# A nanobody meets the protein component of ribonuclease P

Let's begin with a serine. It sits on a strand of our target, the ribonuclease P protein component from Alphaproteobacteria, and it greets our starting nanobody backbone to backbone. Every structure and outcome here is computed rather than measured, with effects judged by comparing predicted interfaces.

Here is the target: MRRRADFLALRQAQGCSTKSFLAVKRPRNDDDSTIRFGFTVTKKIGKAVRRNRIRRRLREAARAVGPGHGEPGCDYVLIARAAAADRGWSALLDDLRRALLSLARNPK

And here is the starting nanobody: QVQLQESGGGLVQPGGSLRLSCAASGFDIDEALVSWVRQAPGEGREWVSSIVAEVGLIFYAKSVKGRFTIARDNVKNTLYLLMDSLKSDDTAVYYCAKSGDGYKGDGPSWGQGTQVTVSS

The predicted pose of the binder on its target:
């Protein structure tokens, strides 16, 4: 009779807030090593044109930063904050890099 | 200043139910990832459940899925854990936690915990 605690201890949702977004990591527990990003921009952020711009910026940041910093086999959701509309490009990349680094560490 | 205050723990028989509360201040629980984590005597911390209410994301550990329900009341800024079908293995101190602010290098914020004891 082998306990399953070891599997369960490794499967938790983790979050990291930045100025631009809340990043949530979830391991997929599958055979696929790909790194996937989803993007959520609620209507509270602004009009459709602004929301689409934010979504596009987050997607491009994930494309730029994800391969070097994302954890294989994990899903990430970036939940935009209002500040994402005005965040400078290099700062947005730094936000994501720091978030992915933080999410790679186990909670203490 | 972020603060988290758990309550609602107690002694209950196996098969029983409890509702834990976590009153939050200093942040909006709807805009953060907030979690329940438990620690049994002599054990490390074990993640139980998490929610990001603003976007409807809810997660459960396999050991509690189907028995525990995470919920919140954003008017009271309070997180809940509804625990049904309790087992002796659920005996632990239960903490609520808020995800940290990565851009400040801050780790998670924790409450003081509330004891749940399931004893026959």
């Amino acid at each position: 009779m082998r306990r399953r605690a070891d599997f369960l201890a490794l499967r938790q949702a983790q979050g990291c807030s930045t100025k631009s977004f809340l990043a949530v990591k979830r391991p997929r527990n599958d055979d696929d090593s790909t790194i996937r990003f989803g993007f959520t921009v609620t209507k509270k952020i602004g009009k459709a044109v602004r929301r689409n711009r934010i979504r596009r910026r987050l997607r491009e940041a994930a494309r730029a930063v994800g391969p070097g910093h994302g954890e294989p086999g994990c899903d990430y959701v970036l939940i935009a904050r209002a500040a994402a509309a005005d965040r400078g490009w290099s700062a947005l990349l730094d936000d994501l890099r720091r978030a992915l680094l933080s999410l790679a560490r186990n909670p203490k | 200043q972020v603060q988290l205050q758990e309550s609602g723990g107690g002694l209950v028989q196996p098969g029983g139910s409890l509702r834990l509360s976590c009153a939050a201040s200093g942040f909006d629980i709807d805009e953060a990832l907030v979690s329940w984590v438990r620690q049994a005597p002599g054990e490390g911390r074990e993640w139980v459940s998490s929610i990001v209410a603003e976007v409807g994301l809810i997660f459960y550990a396999k050991s509690v899925k189907g028995r525990f329900t995470i919920a919140r009341d954003n008017v009271k800024n309070t997180l809940y854990l509804l625990m049904d079908s309790l087992k002796s293995d659920d005996t632990a101190v239960y903490y609520c936690a808020k995800s940290g602010d990565g851009y400040k290098g801050d780790g998670p914020s924790w409450g003081q915990g509330t004891q749940v004891t399931v004893s026959s």

Numbering runs sequentially along each chain, without an antibody scheme. Our serine is target S17, hydrogen-bonded to G100 and G102 in the binder's CDR3. Binder L33, V52 and V55 cover a mostly hydrophobic patch of target L22, V24, T40 and I79. Each mutant changes the best binder so far, which we'll call the baseline.

## The loops over the target's strands

We start with V52L/Y103R. In CDR2, V52 rests against target L22 and I79, while Y103 in CDR3 lies on target T18 and K19. Predicted affinity goes down sharply. The mutant has no reliable placement, so we can't read its contacts. Leucine may crowd the patch, or arginine may be repelled by nearby positive charges.

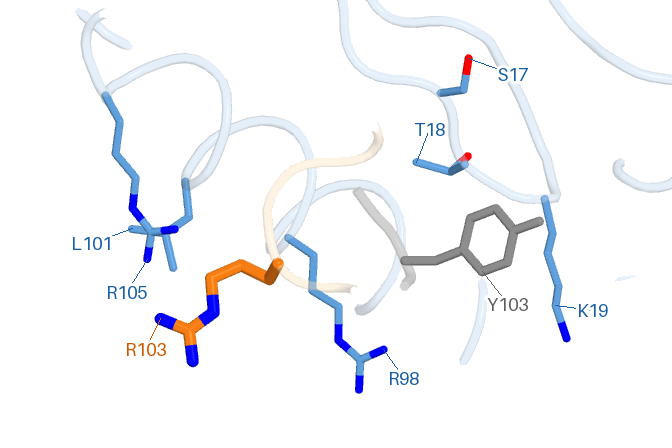
Y103R is overlaid on the earlier pose near target T18, K19 and R98, with the old side chain gray, the new one orange and target residues blue. The close-ups each come from a single predicted structure, whose polar contacts are dashed; the text counts only contacts that most of the models share.

Next is E54L, at a CDR2 glutamate that only grazes target T42 and I79. The predicted direction for binding is downward. Leucine does settle against target T42, so the contacts don't explain the loss. The baseline stands.

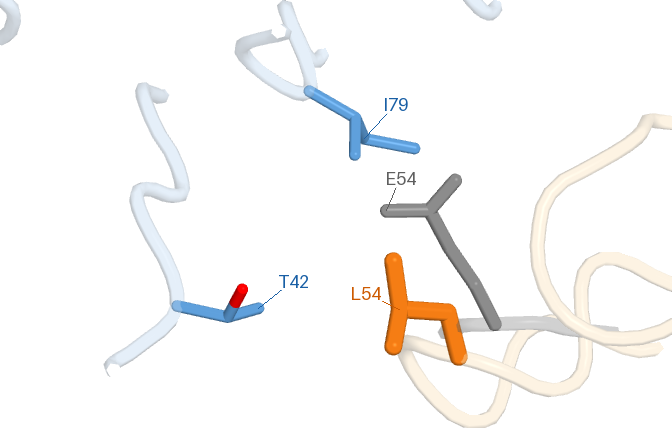
E54L appears beside target T42 and I79.

Over in CDR1, L33Y replaces a leucine that sits on target V24. What follows is weaker modelled binding. Tyrosine reaches target Q14, G15 and L22 as well as V24, but perhaps its large, polar-tipped ring fits this surface less comfortably. We keep leucine.

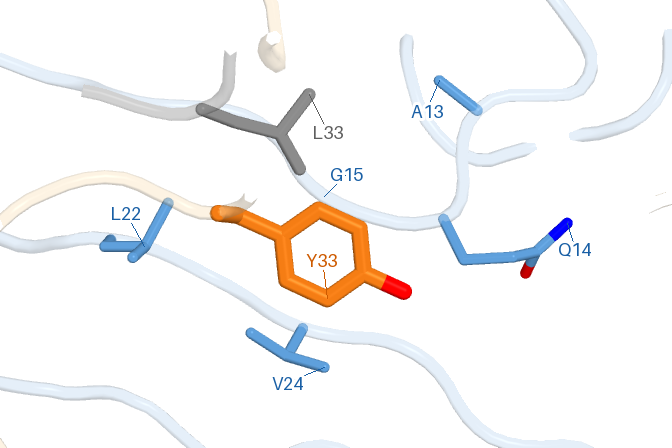
L33Y is shown with target Q14, G15, L22 and V24.

Now take S50E/L57I, both in CDR2. S50 has no lasting contact, and L57 brushes target I79. The computed effect on binding is strongly unfavorable, and no dependable pose emerges. Burying a charged glutamate could be costly, though we can't separate that from the change in branching at position 57.

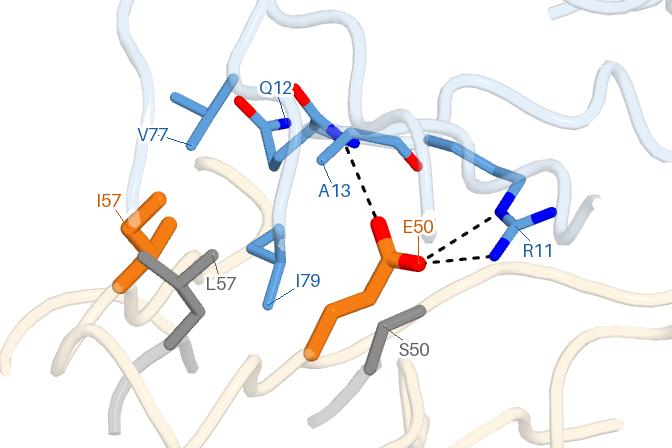
S50E/L57I is shown near target R11, Q12, A13 and I79.

A32W/L33H alters neighbors in CDR1, where A32 just reaches target L22 and L33 leans on target V24. Compared with the baseline, this mutant is predicted to lose much of its affinity. Its position on the target is uncertain. Tryptophan may lack room, and histidine may be too polar for the patch.

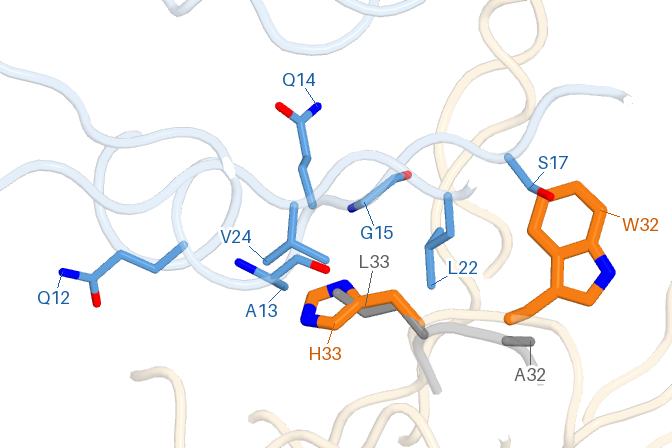
A32W/L33H appears with target A13, Q14, G15, L22 and V24.

Still working from the starting design, we come to E31W. This CDR1 glutamate has a backbone hydrogen bond to target R81. Predicted affinity goes up substantially, and the mutant becomes our baseline.

The tryptophan lies against target I79, and the whole binder shifts. L33 picks up target Q14, framework R45 forms a salt bridge with target D6, and P108 in CDR3 meets target L10. A broad aromatic ring suits a hydrophobic neighbor, but some of the benefit probably comes from reseating the nanobody.

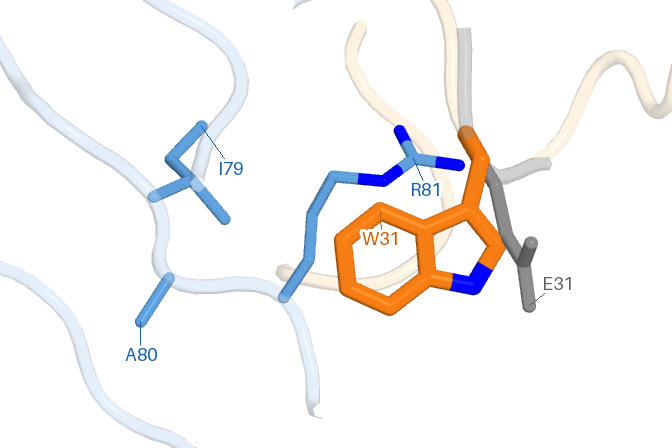
E31W is shown beside target I79, A80 and R81.

With W31 in place, consider L33N/S99K. L33 now spans target A13, Q14, G15 and V24, and S99 in CDR3 sits against target G15. Expected binding heads steeply downward, with no trustworthy pose to inspect. Asparagine may give up hydrophobic packing, while lysine may be too long for such a close approach to the strand.

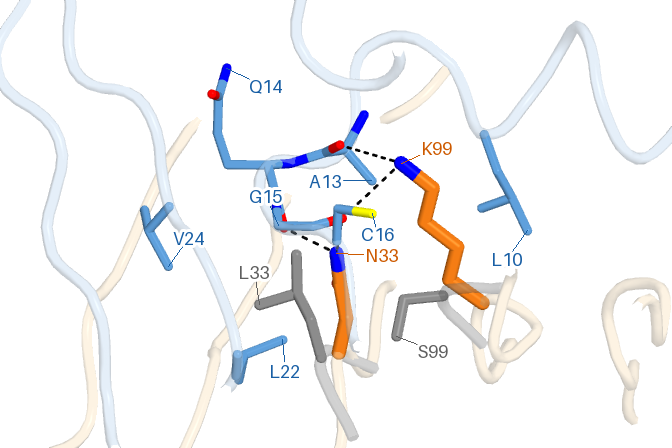
L33N/S99K appears among target A13, Q14, G15, C16 and V24.

## CDR2 and the edge of the hydrophobic patch

W31R/V52Y changes two residues that touch target I79, with V52 also touching target L22. The result is a severe impairment of predicted binding. Arginine finds no stable partner, while tyrosine retains both of valine's. The binder moves, bringing L57 onto target I79 but taking L33 off target A13, G15 and V24. Losing one ring or wedging in the other could be responsible.

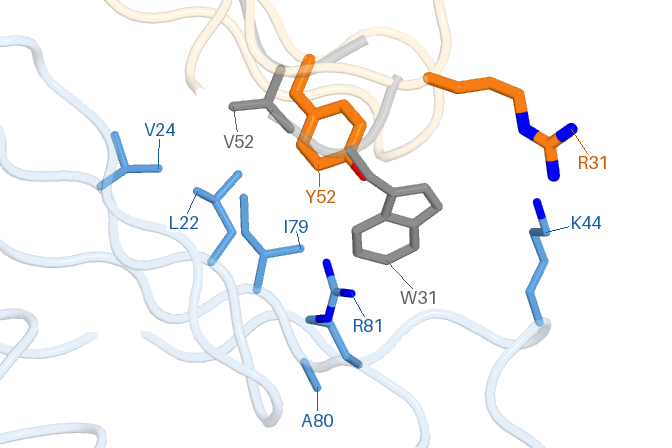
W31R/V52Y is shown with target L22, V24, I79 and R81.

E54L comes around again, this time on the W31 baseline, where the glutamate lies against target K44 and forms a salt bridge with it. The predicted effect on binding is favorable, and we carry L54 forward.

Leucine only skims target I79, so the contacts offer no clear explanation. An exposed salt bridge may be worth little once its charges shed water. Notice that the same change has given opposite results on two baselines.

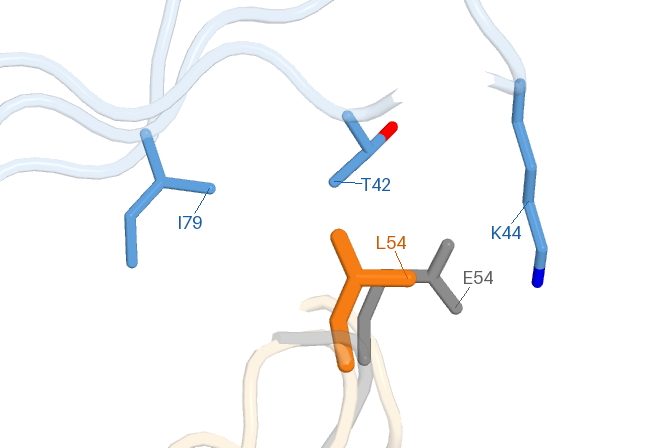
E54L appears with target T42, K44 and I79.

Further along CDR2, L57W replaces a leucine now resting on target V24. Relative to the baseline, it is predicted to reduce affinity greatly. Tryptophan spreads over target V24, K25, R26, D75, Y76 and V77, and the pose changes. Despite gains elsewhere, including a hydrogen bond from binder D101 to target S17, L33 again loses target A13, G15 and V24. The ring seems to win its contacts by displacing a better arrangement, so L57 stays.

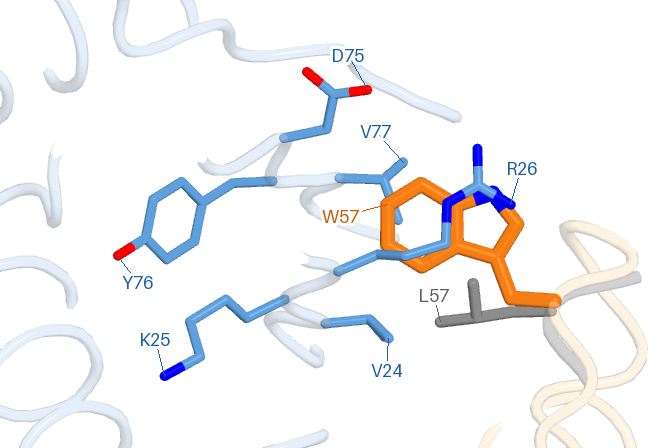
L57W is shown near target V24, R26 and V77, with the earlier binder overlaid on the new pose.

## CDR3 and the flanking helices

In S35I/Y103H, the CDR1 serine starts in faint contact with target L10 and A13, and the tyrosine lies along target T18 and K19. Modelled affinity falls. Isoleucine grazes only target A13, and histidine keeps only target T18. Binder R45 trades its salt bridge for other contacts with target D6, W47 gains target A9, and P108 leaves target F7 and L10. That rearrangement may matter, but either change could contribute.

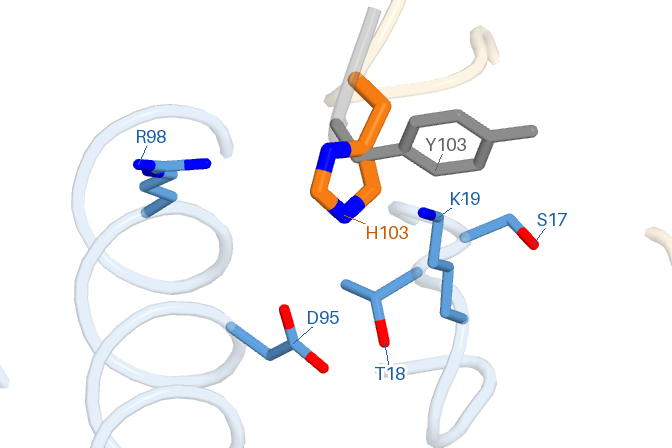
Y103H is shown with target T18, K19, D95 and R98.

Then comes G102V/Y103D. G102 pairs its backbone with target S17, and Y103 still contacts target T18 and K19. Predicted binding moves upward, and both changes join the baseline.

Valine keeps the backbone bond and adds packing against target C16 and R98. Aspartate hydrogen-bonds to the backbone of target K19 and makes a salt bridge with target R98. These gains plausibly outweigh repulsion from nearby target D95 and the loss of binder P108's contact with target F7.

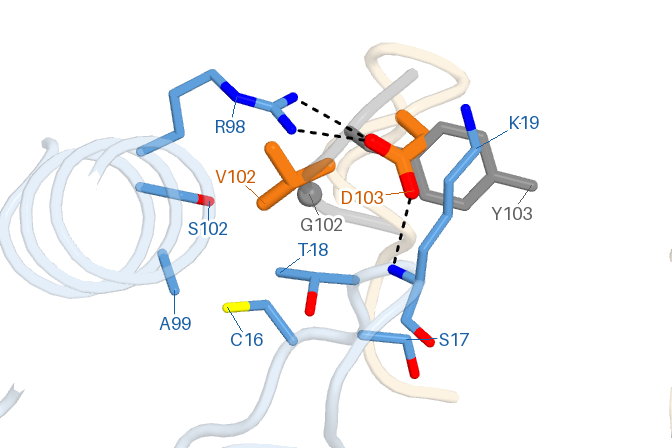
G102V/Y103D appears beside target C16, S17, K19 and R98.

Now we see S35I alone, at the serine that lightly touches target L10 and A13. The consequence is weaker predicted binding. Isoleucine scarcely reaches target A13, and framework W110 loses its contact with target D6. The branched side chain may disturb neighboring packing, and it may have hurt the earlier S35I/Y103H mutant too. Serine remains.

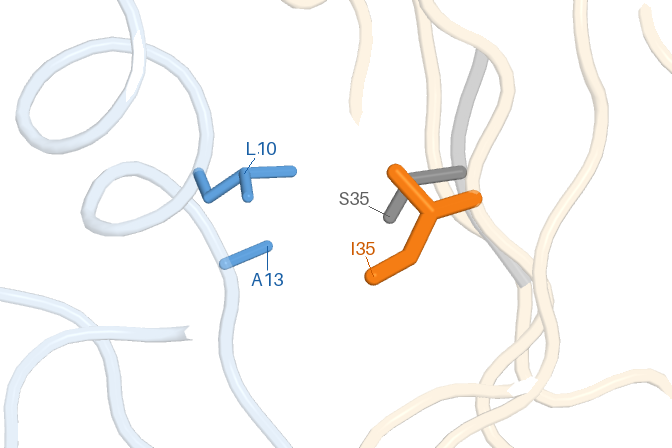
S35I is shown next to target L10 and A13.

V102P/D103S returns us to CDR3. V102 touches target C16 and R98 and bonds to target S17, while D103 engages target K19 and R98. The computed effect on binding is unfavorable. Proline contacts target C16 and S102, but it has no backbone NH to donate, and both it and binder G100 lack the bonds to S17. The new serine merely brushes target S17, with no salt bridge. Either loss could explain the decline.

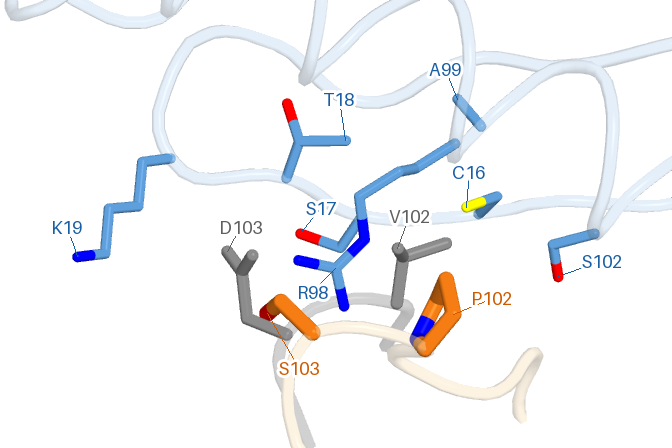
V102P/D103S appears with target C16, S17, K19, R98 and S102.

On the same baseline, S50D/S99I replaces one serine that grazes target A13 and another that rests on target G15. This pair is expected to reduce affinity markedly. Aspartate forms a salt bridge with target R11 and bonds to the backbone of target A13, while isoleucine covers target G15 and C16. The binder repositions, gaining contacts around target F7 and R11, but L33 once more leaves target A13, G15 and V24. The new interactions apparently can't repay that loss.

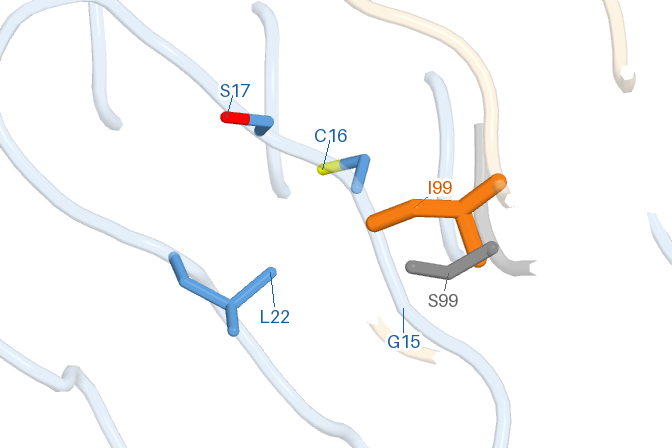
S99I is shown beside target G15, C16, S17 and L22.

V102G removes the side chain lying against target C16 and R98, while leaving D103 in place. Predicted affinity stays about the same, and the baseline keeps valine. Glycine preserves the pairing with target S17 and adds a backbone hydrogen bond to target R98, and D103 picks up target T18. Since valine is dispensable here, aspartate probably supplies most of the benefit of G102V/Y103D.

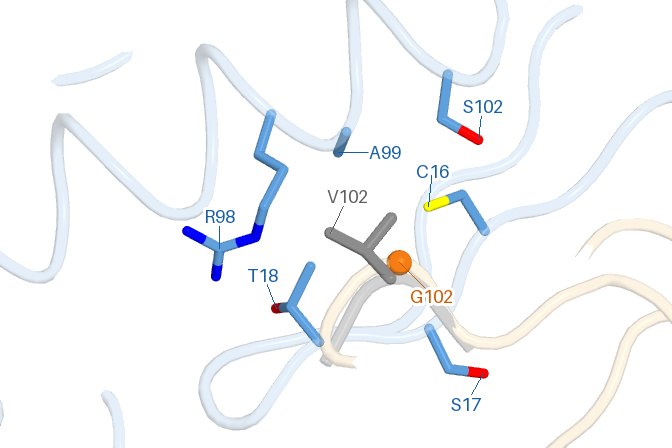
V102G appears with target C16, S17, T18 and R98.

## The whole interface

Our best design carries E31W/E54L/G102V/Y103D. Its interface is modelled with confidence, and it is predicted to bind far better than the starting nanobody.

Its sequence is: QVQLQESGGGLVQPGGSLRLSCAASGFDIDWALVSWVRQAPGEGREWVSSIVALVGLIFYAKSVKGRFTIARDNVKNTLYLLMDSLKSDDTAVYYCAKSGDVDKGDGPSWGQGTQVTVSS

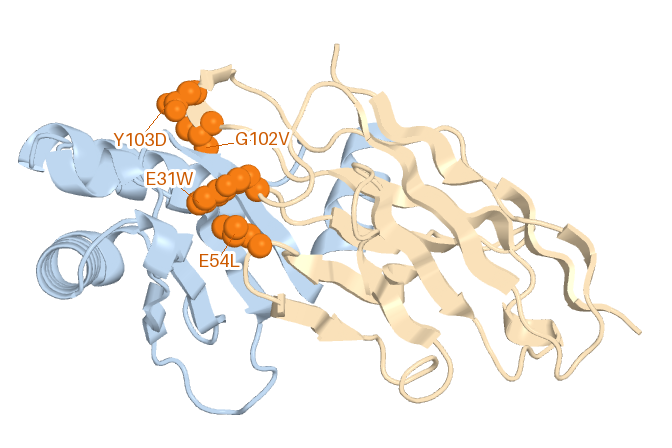
The final complex shows the target in pale blue and the binder in pale orange, with the E31W/E54L/G102V/Y103D side chains as orange spheres.

So what does this target want? Over its strands, the predictions favor hydrophobic side chains of the proper size. That means tryptophan at binder position 31, which ends up against target A80 and R81, leucine at 33 across target A13 to G15 and V24, and the original valines at 52 and 55 around target I79. Leucine at 54 is favored only once W31 is present.

In CDR3, they favor backbone pairing from positions 100 and 102 to target S17, with either valine or glycine at 102, and an aspartate at 103 facing target R98. Binder R45, W47, P108 and W110 extend the interface over target D6, L10, Q12 and A13, although none is tested directly.

The predictions argue against extra bulk at binder positions 33, 35 and 57. More tentatively, because the evidence comes from paired changes, they discourage acids at 50, larger residues at 52 and 99, and proline at 102. Above all, they favor keeping L33 seated and the backbone paired with target S17 over simply collecting more contacts.